# Reading mutations in an antibody Fv against an ester cyclase

The target is an ester cyclase from Acetobacteraceae (residues unprefixed): MSPAEEANAAAIRAFYAELWEQGDLSRLPALMHEEVAFQGTFGQVMRGHDAFAAYVRSVRLAFSEYRCDVRDLLAQDDRVAARVGFSGRHEAGPFLDFPPTGRNLTWEGVGFFRLEAGRIRHLWVMGDMLGLLGQLKG

Starting Fv (heavy chain H:, light chain L:, each numbered sequentially): VH: QVQLQESGPGLVKPSQTLSLTCSFSGFSLSRLDSAVGWIRQPSGKGLEWLAHITSLDIKYYNPSLKSRLTISKDTSKNQVSLKITSVTAADTAVYFCAHLNIFMPEFEYWGQGTLVTVSS VL: DIQMTQSTSSLSASVGDRVTITCRASQSVRDALNWYQQKPGKAVKLLIYYADVLHSGVPSRFSGSGSGTDYTLTISSLQQEDFATYFCQQSLTVPFTFGQGTKLEIK

Predicted starting complex, target first:
């Protein structure tokens, strides 16, 4: 990998470790472009730091012991693809409009990132929603 | 461009069942991220959430109206219906339907509302 | 149930004023708090969701703040078109509940 590709890979690992797993939203300006665009599994689109920060807070609100594990990562040019495992105890708040189930949920997702100057500019995410919804329904 | 429109009877006699239909476009309840809800507003008063239904046919009801409410959907027609049994004058209100996003629940888009009067 | 209280039912201000509208929850709603604008004969509009995020197309003079049980909607420079009733609403848990509304009147 080039030095730039190594830096992009490190930025994506920091994105999952610091913003998602640790919940340290103070790191958001260093990791994400001010005009970042996020597209989720259902085609929902969010733009900018405020919308993305609220999204992270809302997901983390649902869980105790929220974890993200980068299981595979490929970087080429200004792009990174990551396969990520998620887990958490769904006891603290609503998730996907489901009230707390008391279950330990586990699911996988993939993210496709485009970076500019080492910061995320565009993020496309697809998750295993069928598996996740099956756990939420019981 | 999301649009929702309520239709209802306008006038209902006490003890009858009030039936409302929400017709919408610009989104589909076949998408897992969507729900449609009903909110009402008596004249000069605040807003009261009544019920919502998700794409998975999961239904939530305001317990203050208990078993008087029934919500259902017809995904192929882009419609959601609400029934309120045993109506009284207290059920006189403007009734709204609205799109609810399940990720960060908020009523993002609302219909214009339809007035329902309960009167003998 | 989480009760939402807007202590001011009516508020008068002049064009150009900074206006704040407050909302209190009976227990923490952990930022699951939305603000809506209602004008007579018009559809209700979402202004702010999740305490502080501006909904698409809403003018930047609107902002939200607060945490826990206490939340505020601010209009930094009141405009003629901002004459309306404003509602807060918690979305942490069903039943979703609204404040009773604050009617903003322009002097």
């Amino acid at each position: 990998m080039s030095p730039a590709e190594e830096a992009n890979a490190a930025a994506i690992r920091a994105f999952y470790a610091e913003l998602w797993e640790q919940g340290d939203l103070s790191r958001l300006p260093a990791l994400m472009h001010e005009e970042v665009a996020f597209q989720g599994t259902f085609g929902q689109v969010m733009r900018g730091h405020d919308a993305f920060a609220a999204y992270v807070r809302s997901v983390r609100l649902a869980f105790s012991e929220y974890r993200c594990d980068v299981r595979d990562l490929l970087a080429q040019d200004d792009r990174v693809a990551a396969r990520v495992g998620f887990s958490g105890r769904h006891e603290a708040g609503p998730f996907l409009d489901f009230p707390p189930t008391g279950r330990n949920l586990t699911w996988e997702g993939v993210g496709f990132f485009r970076l500019e100057a080492g910061r995320i500019r565009h993020l496309w995410v697809m998750g295993d929603m069928l598996g996740l919804l099956g756990q939420l329904k019981g | 461009q999301v649009q929702l429109q309520e239709s209802g009877p306008g006038l209902v006699k006490p003890s009858q069942t009030l039936s409302l239909t929400c017709s919408f476009s610009g989104f589909s309840l076949s998408r897992l991220d969507s729900a449609v809800g009903w909110i009402r507003q008596p004249s000069g008063k605040g807003l009261e959430w009544l019920a919502h239904i998700t794409s998975l046919d999961i239904k939530y009801y305001n317990p203050s109206l208990k078993s008087r409410l029934t919500i259902s959907k017809d995904t192929s027609k882009n419609q959601v219906s609400l029934k309120i049994t045993s109506v009284t004058a207290a059920d006189t209100a403007v009734y709204f339907c609205a799109h609810l996003n399940i990720f960060m629940p908020e009523f993002e888009y609302w219909g214009q509302g339809t007035l329902v009067t309960v009167s003998s | 149930d989480i009760q939402m209280t807007q202590s001011t039912s009516s508020l008068s201000a002049s064009v150009g004023d900074r206006v704040t509208i407050t909302c209190r929850a009976s227990q923490s709603v952990r930022d699951a708090l939305n603000w809506y604008q209602q004008k007579p004969g018009k559809a209700v509009k979402l202004l702010i969701y999740y305490a502080d995020v501006l909904h698409s197309g809403v003018p930047s003079r609107f902002s939200g703040s607060g945490s826990g049980t206490d939340y505020t909607l601010t209009i930094s420079s009141l405009q003629q078109e901002d004459f309306a009733t404003y509602f807060c609403q918690q979305s942490l848990t069903v039943p979703f509940t609204f404040g009773q509304g604050t009617k903003l009147e322009i002097k």

Every structure and outcome here comes from a model's prediction, and none from a laboratory measurement.

## H:Leu32→Tyr/L:Asp31→Glu

Q: H:Leu32 in CDR-H1 rests against the target's Phe42 and Leu133, and L:Asp31 in CDR-L1 forms a salt bridge with Arg57. What happens when both grow?

A: By the model, this variant is far less likely to bind than the starting design, which remains the template. It cannot be placed reliably on the target, so its contacts are unknown. Either larger side chain may fit poorly.

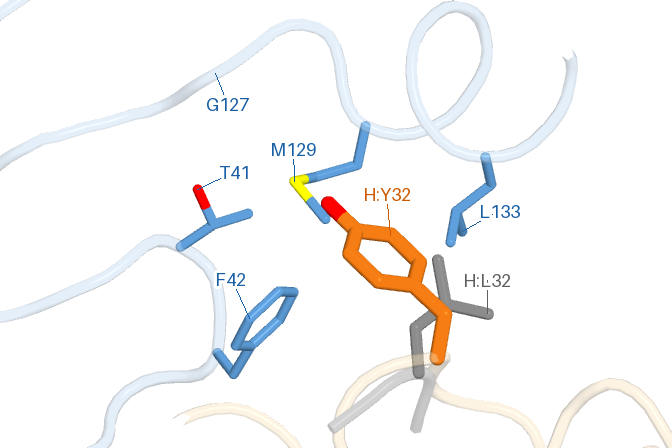
H:Leu32→Tyr near Phe42 and Leu133, with the old side chain gray, the new one orange and target residues blue. Here and below, any dashes link polar atoms that lie close in one sampled model; some don't hold up in repeat predictions, and the text doesn't count them.

## H:Leu56→Val

Q: H:Leu56 in CDR-H2 touches Leu133. How does a smaller hydrophobic residue fare?

A: Predicted binding becomes far less likely, and the template stays. No dependable pose emerges. Valine is one carbon shorter and may not reach the target's nonpolar surface.

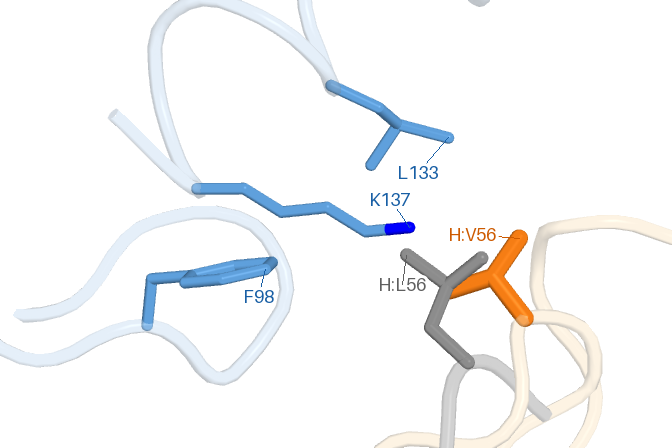
H:Leu56→Val with the target's Phe98, Leu133 and Lys137.

## H:Ile102→Leu/L:Asp31→Gln

Q: H:Ile102 in CDR-H3 lies against Leu96 and Asp97, sharing a backbone hydrogen bond with the latter, while L:Asp31 pairs with Arg57. What do an isomer and a neutral amide do?

A: The model finds the variant far less likely to bind, so it is dropped. H:Leu102 touches only Asp97, without the hydrogen bond, and L:Gln31 merely grazes Arg57. New contacts from H:Leu32 to Met129 and H:Tyr60 to Asp97 apparently cannot offset the altered shape, the lost charge, or both.

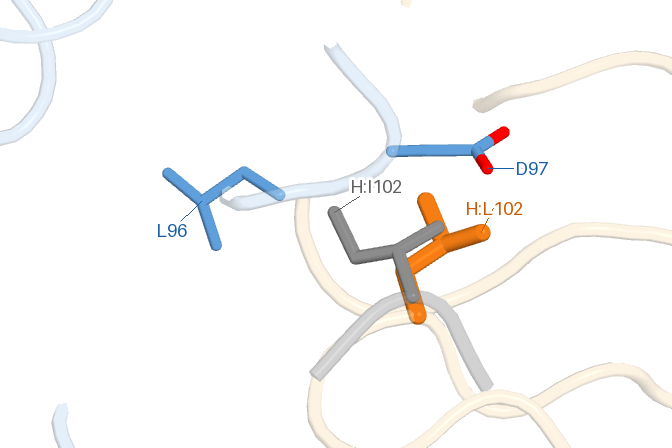
H:Ile102→Leu beside the target's Leu96 and Asp97.

## H:Met104→Leu/L:Arg30→Ser

Q: H:Met104 in CDR-H3 covers the helical residues Ala54, Tyr55 and Ser58. L:Arg30 in CDR-L1 touches Leu61 and hydrogen-bonds to the Ala92 backbone. What follows from shortening both?

A: Binding is far less likely in the model, which gives no trustworthy pose, and neither mutation is kept. Branched leucine may suit the helix less than flexible methionine, though the two mutations are not separated here.

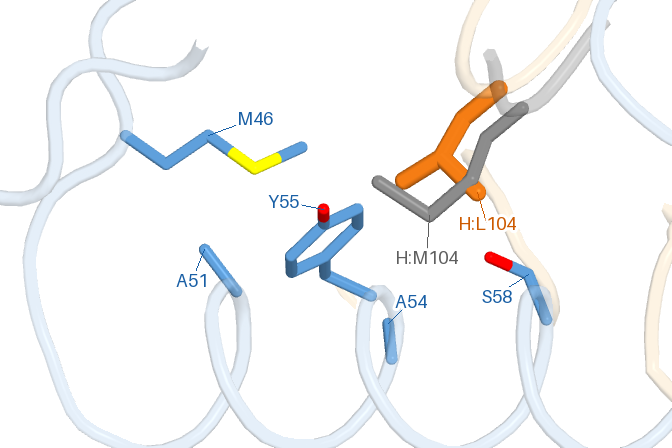
H:Met104→Leu near the target's Ala54, Tyr55 and Ser58.

## H:Leu32→Phe/L:Leu92→Asn

Q: H:Leu32 contacts Phe42 and Leu133, while L:Leu92 in CDR-L3 only brushes Leu61 and Pro94. How do a ring and a polar amide compare?

A: This pair is predicted to be far less likely to bind and is set aside. Its placement is too uncertain to read contacts. Both aromatic replacements of H:Leu32 fare badly, hinting at limited room, but each comes with a second mutation.

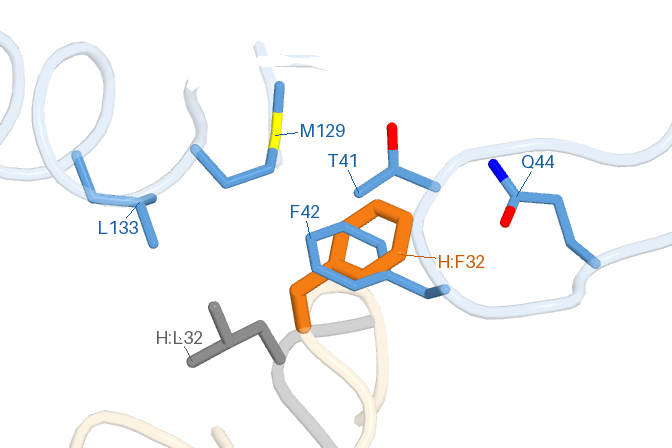
H:Leu32→Phe, laid onto the template's pose, near the target's Phe42, Met129 and Leu133.

## H:Ile58→Leu/H:Glu106→Ala

Q: H:Ile58 in CDR-H2 leans on Phe98, and H:Glu106 in CDR-H3 has no lasting target contact. What comes of reshaping one and removing the other's charge?

A: The variant is more likely to bind, by the model, and becomes the template. H:Leu58 still meets Phe98, and H:Ala106 makes no steady contact. Elsewhere, H:Arg31 moves its hydrogen bond from the Phe42 backbone to that of Gly43, H:Leu32 trades Leu133 for Met129, and H:Ile102 loses its backbone bond. These shifts do not clearly explain the gain or assign it to either mutation.

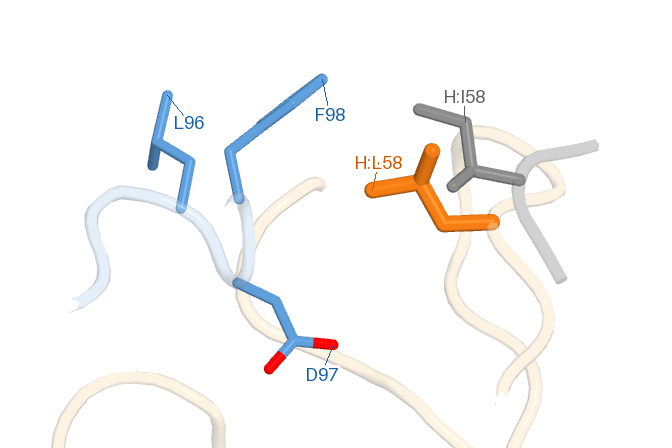
H:Ile58→Leu with the target's Leu96, Asp97 and Phe98.

## H:Pro105→Arg/L:Pro95→Tyr

Q: Neither H:Pro105 in CDR-H3 nor L:Pro95 in CDR-L3 steadily touches the target. What does replacing both prolines do?

A: It makes predicted binding more likely, and both mutations join the template. H:Arg105 lies against Pro94 and forms a salt bridge with Asp97, while L:Tyr95 has no steady partner. Light-chain contacts also appear at Ala54, Arg57 and Leu61, though H:Phe103 loses a hydrogen bond to Ser58. The charge pair is a plausible cause, but removing either proline could also let a loop settle differently.

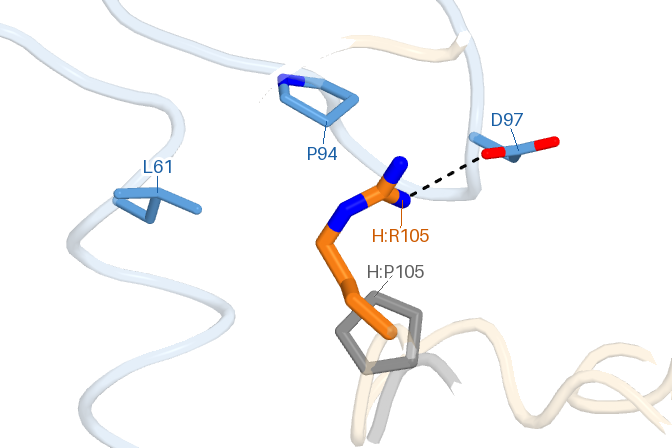
H:Pro105→Arg among the target's Leu61, Pro94 and Asp97.

## H:Leu58→Phe/L:Arg30→Gln

Q: H:Leu58 touches Phe98, and L:Arg30 rests on Leu61 while hydrogen-bonding to the Leu61 and Ala92 backbones. How do phenylalanine and glutamine fare?

A: The model judges binding less likely, so the template stands. H:Phe58 reaches both Phe98 and Lys137, and L:Gln30 still touches Leu61 but loses the hydrogen bonds. L:Tyr50 also loses its backbone bond to Arg57. The ring's bulk may shift the interface, though the lost bonds could contribute.

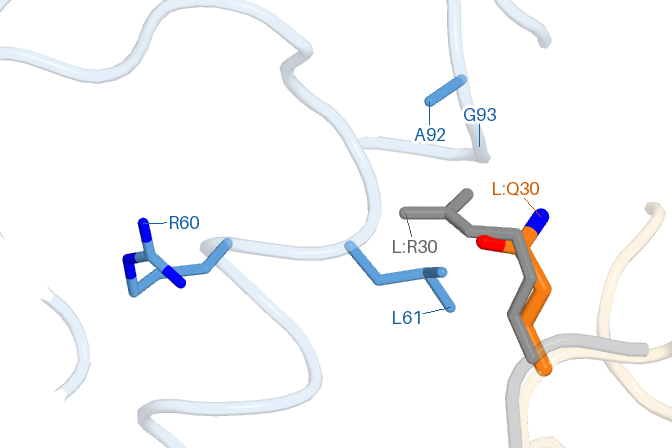
L:Arg30→Gln near the target's Leu61 and Ala92.

## L:Tyr50→Asn

Q: L:Tyr50 in CDR-L2 spreads over Ala54, Arg57 and Ser58, and its backbone bonds to Arg57. What happens with a small amide there?

A: The variant is about as likely to bind, by the model, and tyrosine stays. L:Asn50 only skims Ala54 and Arg57, which suggests that the ring contributes less than its broad contact implies.

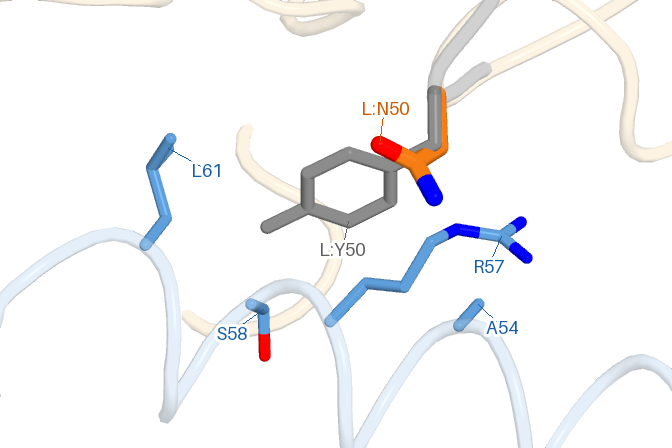
L:Tyr50→Asn beside the target's Ala54, Arg57 and Ser58.

## H:Phe103→Tyr/L:Tyr49→Phe

Q: H:Phe103 in CDR-H3 sits among Phe42, Tyr55, Ser58 and Leu96, and framework residue L:Tyr49 touches Ala54. What if the first gains a hydroxyl and the second loses one?

A: The predicted likelihood of binding hardly moves, and neither is adopted. H:Tyr103 keeps Tyr55 and Ser58 but exchanges Phe42 and Leu96 for Met46. L:Phe49 still meets Ala54. Retaining the rings may be enough.

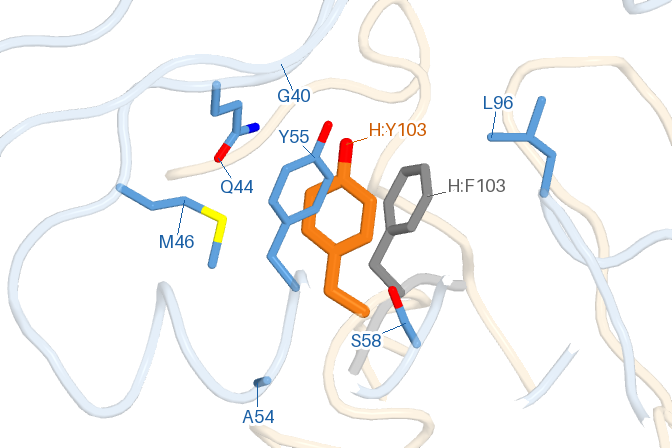
H:Phe103→Tyr among the target's Met46, Tyr55, Ser58 and Leu96.

## L:Val53→Thr

Q: L:Val53 in CDR-L2 scarcely reaches Asp50 and Arg57. What does swapping a methyl for a hydroxyl do?

A: Binding becomes more likely in the model, and this variant is the new template. L:Thr53 sits against Asp50 and hydrogen-bonds to Arg57. Nearby, L:Tyr50 switches from packing against Ser58 to bonding with its backbone, and H:Phe103 gains Met46. A small polar side chain probably suits this charged stretch of helix better than a nonpolar one.

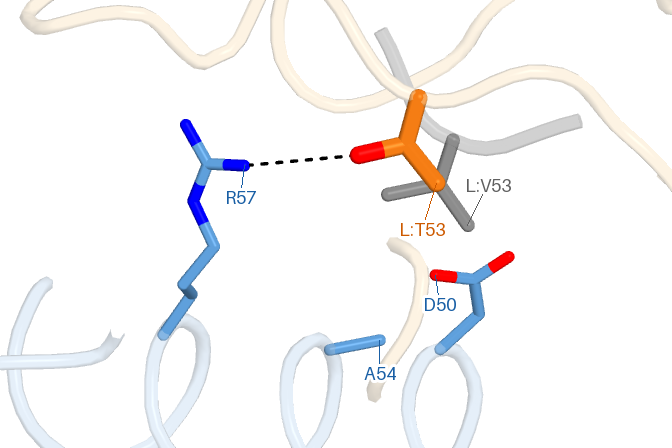
L:Val53→Thr with the target's Asp50, Ala54 and Arg57.

## H:Asp33→Thr/H:Tyr60→Phe

Q: H:Asp33 in CDR-H1 grazes Phe42 and Gln44. H:Tyr60 in CDR-H2 touches Pro99 and hydrogen-bonds to the Asp97 backbone. What is the effect of making both less polar?

A: The model rates binding about equally likely, leaving the template unchanged. H:Thr33 settles against Phe42, and H:Phe60 contacts Asp97 and Pro99 without the hydrogen bond. That bond may matter little, or the new packing may balance its loss.

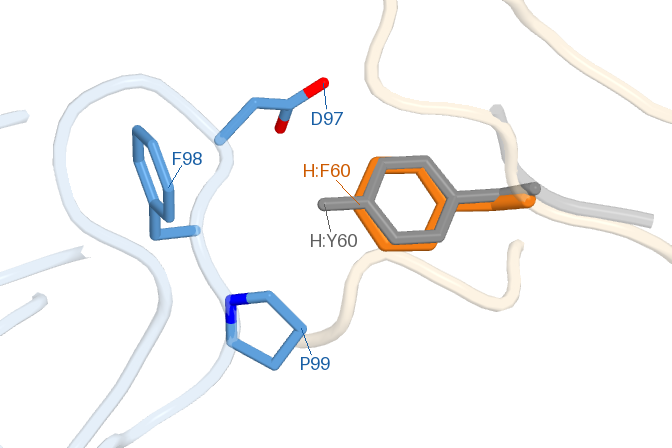
H:Tyr60→Phe beside the target's Asp97, Phe98 and Pro99.

## H:Ser34→Thr/H:Ala35→Ile

Q: These CDR-H1 neighbours make no consistent target contact. What does enlarging them do?

A: Predicted binding is no more or less likely, so neither is carried forward. H:Ile35 reaches Asp97, H:Thr34 finds no partner, and H:Arg31 loses its bond to Gly43. Nonpolar contact with a charged residue may offer little.

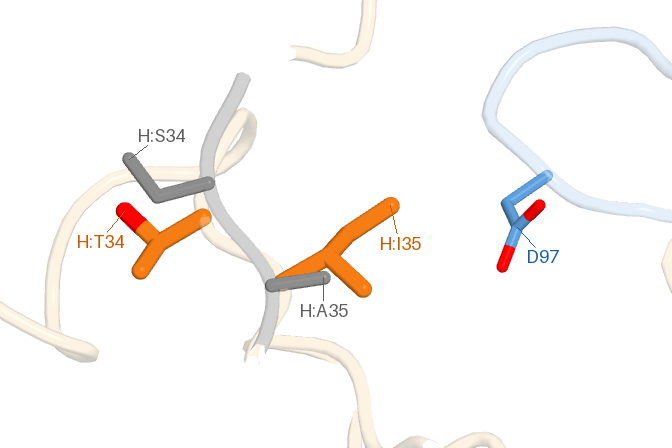
H:Ser34→Thr/H:Ala35→Ile with the target's Asp97.

## H:Arg105→Lys/L:Thr53→Gly

Q: H:Arg105 engages Pro94 and Asp97, and L:Thr53 engages Asp50 and Arg57. How do lysine and glycine compare?

A: By the model, the variant is less likely to bind, and it is discarded. H:Lys105 touches Leu61 and forms no salt bridge with Asp97, while L:Gly53 loses steady contact. L:Tyr49 picks up Asp50 and Ala54. Positive charge alone apparently does not secure the Asp97 pairing, but either mutation could account for the decline.

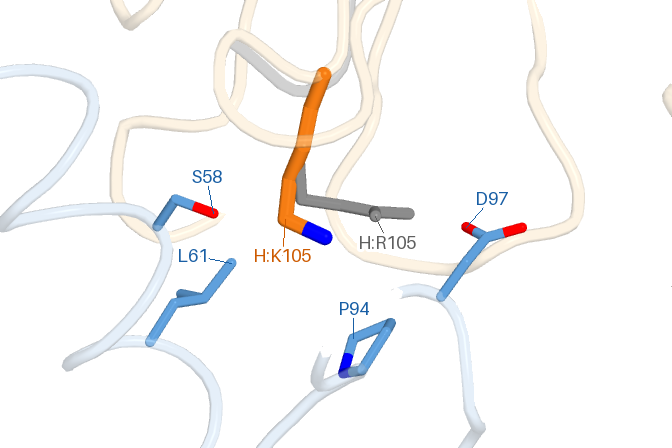
H:Arg105→Lys near the target's Leu61, Pro94 and Asp97.

## H:Leu56→Ile

Q: In this template, H:Leu56 rests on Phe98. What happens when its branch point moves?

A: Binding is about as likely in the model, and leucine stays. H:Ile56 keeps the Phe98 contact. Set beside the valine result, this suggests that size matters more than branching, although the templates differ.

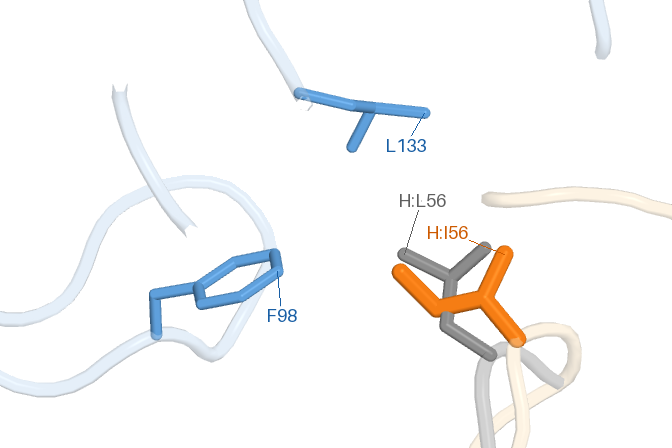
H:Leu56→Ile with the target's Phe98 and Leu133.

## L:Arg30→Ser/L:Thr93→Ser

Q: L:Arg30 bonds to the Leu61 and Ala92 backbones, while L:Thr93 in CDR-L3 has no stable contact. What do two serines do?

A: They leave the modelled likelihood of binding about level and are not kept. L:Ser30 only brushes Leu61, so arginine's hydrogen bonds seem dispensable here. This casts suspicion on H:Met104→Leu and H:Leu58→Phe in the earlier pairs, without isolating either.

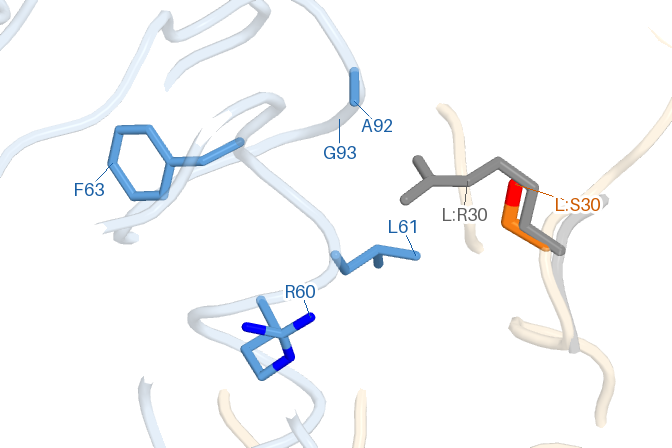
L:Arg30→Ser near the target's Arg60, Leu61 and Ala92.

## H:Tyr60→Val/L:Leu54→Asn

Q: H:Tyr60 contacts Pro99 and the Asp97 backbone, and L:Leu54 in CDR-L2 lies at the edge of Asp50. How does the design respond to valine and asparagine?

A: It remains about as likely to bind, by the model, and the template holds. H:Val60 hardly reaches Asp97, and L:Asn54 has no steady contact. L:Thr53 loses its bond to Arg57, so that bond may not be threonine's whole benefit. New contacts may compensate: H:Arg31 with Gln44, H:Leu58 with Asp97 and L:Val94 with Pro94.

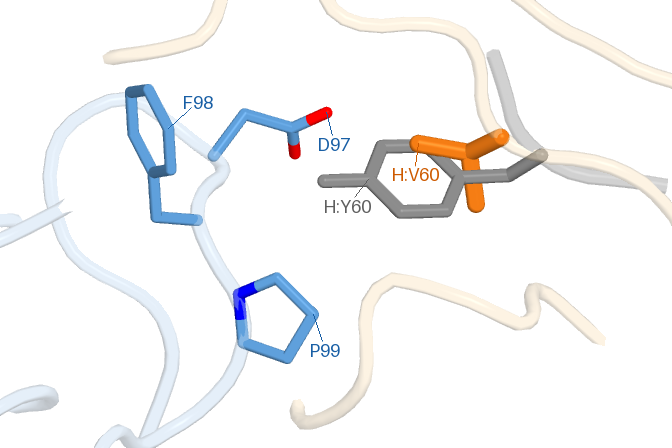
H:Tyr60→Val beside the target's Asp97, Phe98 and Pro99.

## The resulting design and what the target favors

The best design carries H:Ile58→Leu/H:Pro105→Arg/H:Glu106→Ala/L:Val53→Thr/L:Pro95→Tyr. The model finds it far more likely to bind than the start and is confident of its interface.

Its sequence is: VH: QVQLQESGPGLVKPSQTLSLTCSFSGFSLSRLDSAVGWIRQPSGKGLEWLAHITSLDLKYYNPSLKSRLTISKDTSKNQVSLKITSVTAADTAVYFCAHLNIFMRAFEYWGQGTLVTVSS VL: DIQMTQSTSSLSASVGDRVTITCRASQSVRDALNWYQQKPGKAVKLLIYYADTLHSGVPSRFSGSGSGTDYTLTISSLQQEDFATYFCQQSLTVYFTFGQGTKLEIK

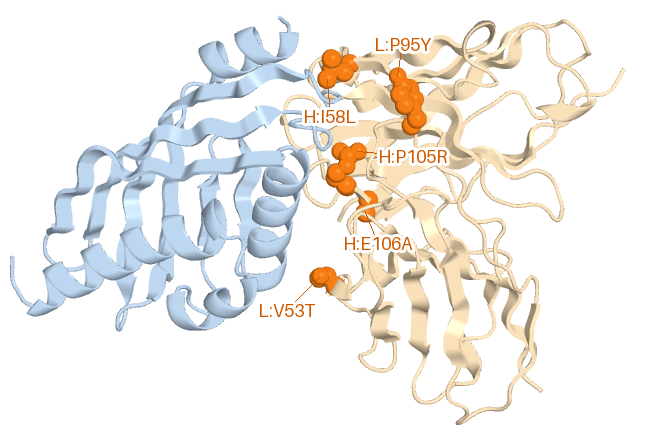
The whole final complex, with the target pale blue, the binder pale orange and side chains that differ from the start as orange spheres.

At the target loop from Pro94 to Pro99, the predictions favor polar partners for Asp97 surrounded by aliphatic packing. H:Arg105 supplies a salt bridge and H:His52 a hydrogen bond, while H:Ile102 covers Leu96, and H:Leu56 and H:Leu58 meet Phe98. At the helix bearing Arg57, they favor the acidic L:Asp31 and L:Asp52 alongside the small, polar L:Thr53, the only retained mutation tested alone. The hydrophobic surface around Phe42 takes an aromatic ring at H:103, reaching Met46 and Tyr55, and leucine at H:32, reaching Met129.

The predictions tolerate smaller residues at L:30, L:50 and H:60 despite their visible contacts. They disfavor shortening H:Leu56 to valine. With less certainty, because these mutations come in pairs, they also argue against rings at H:32 or H:58, leucine at H:102 or H:104, lysine at H:105, glycine at L:53, asparagine at L:92 and replacing L:Asp31.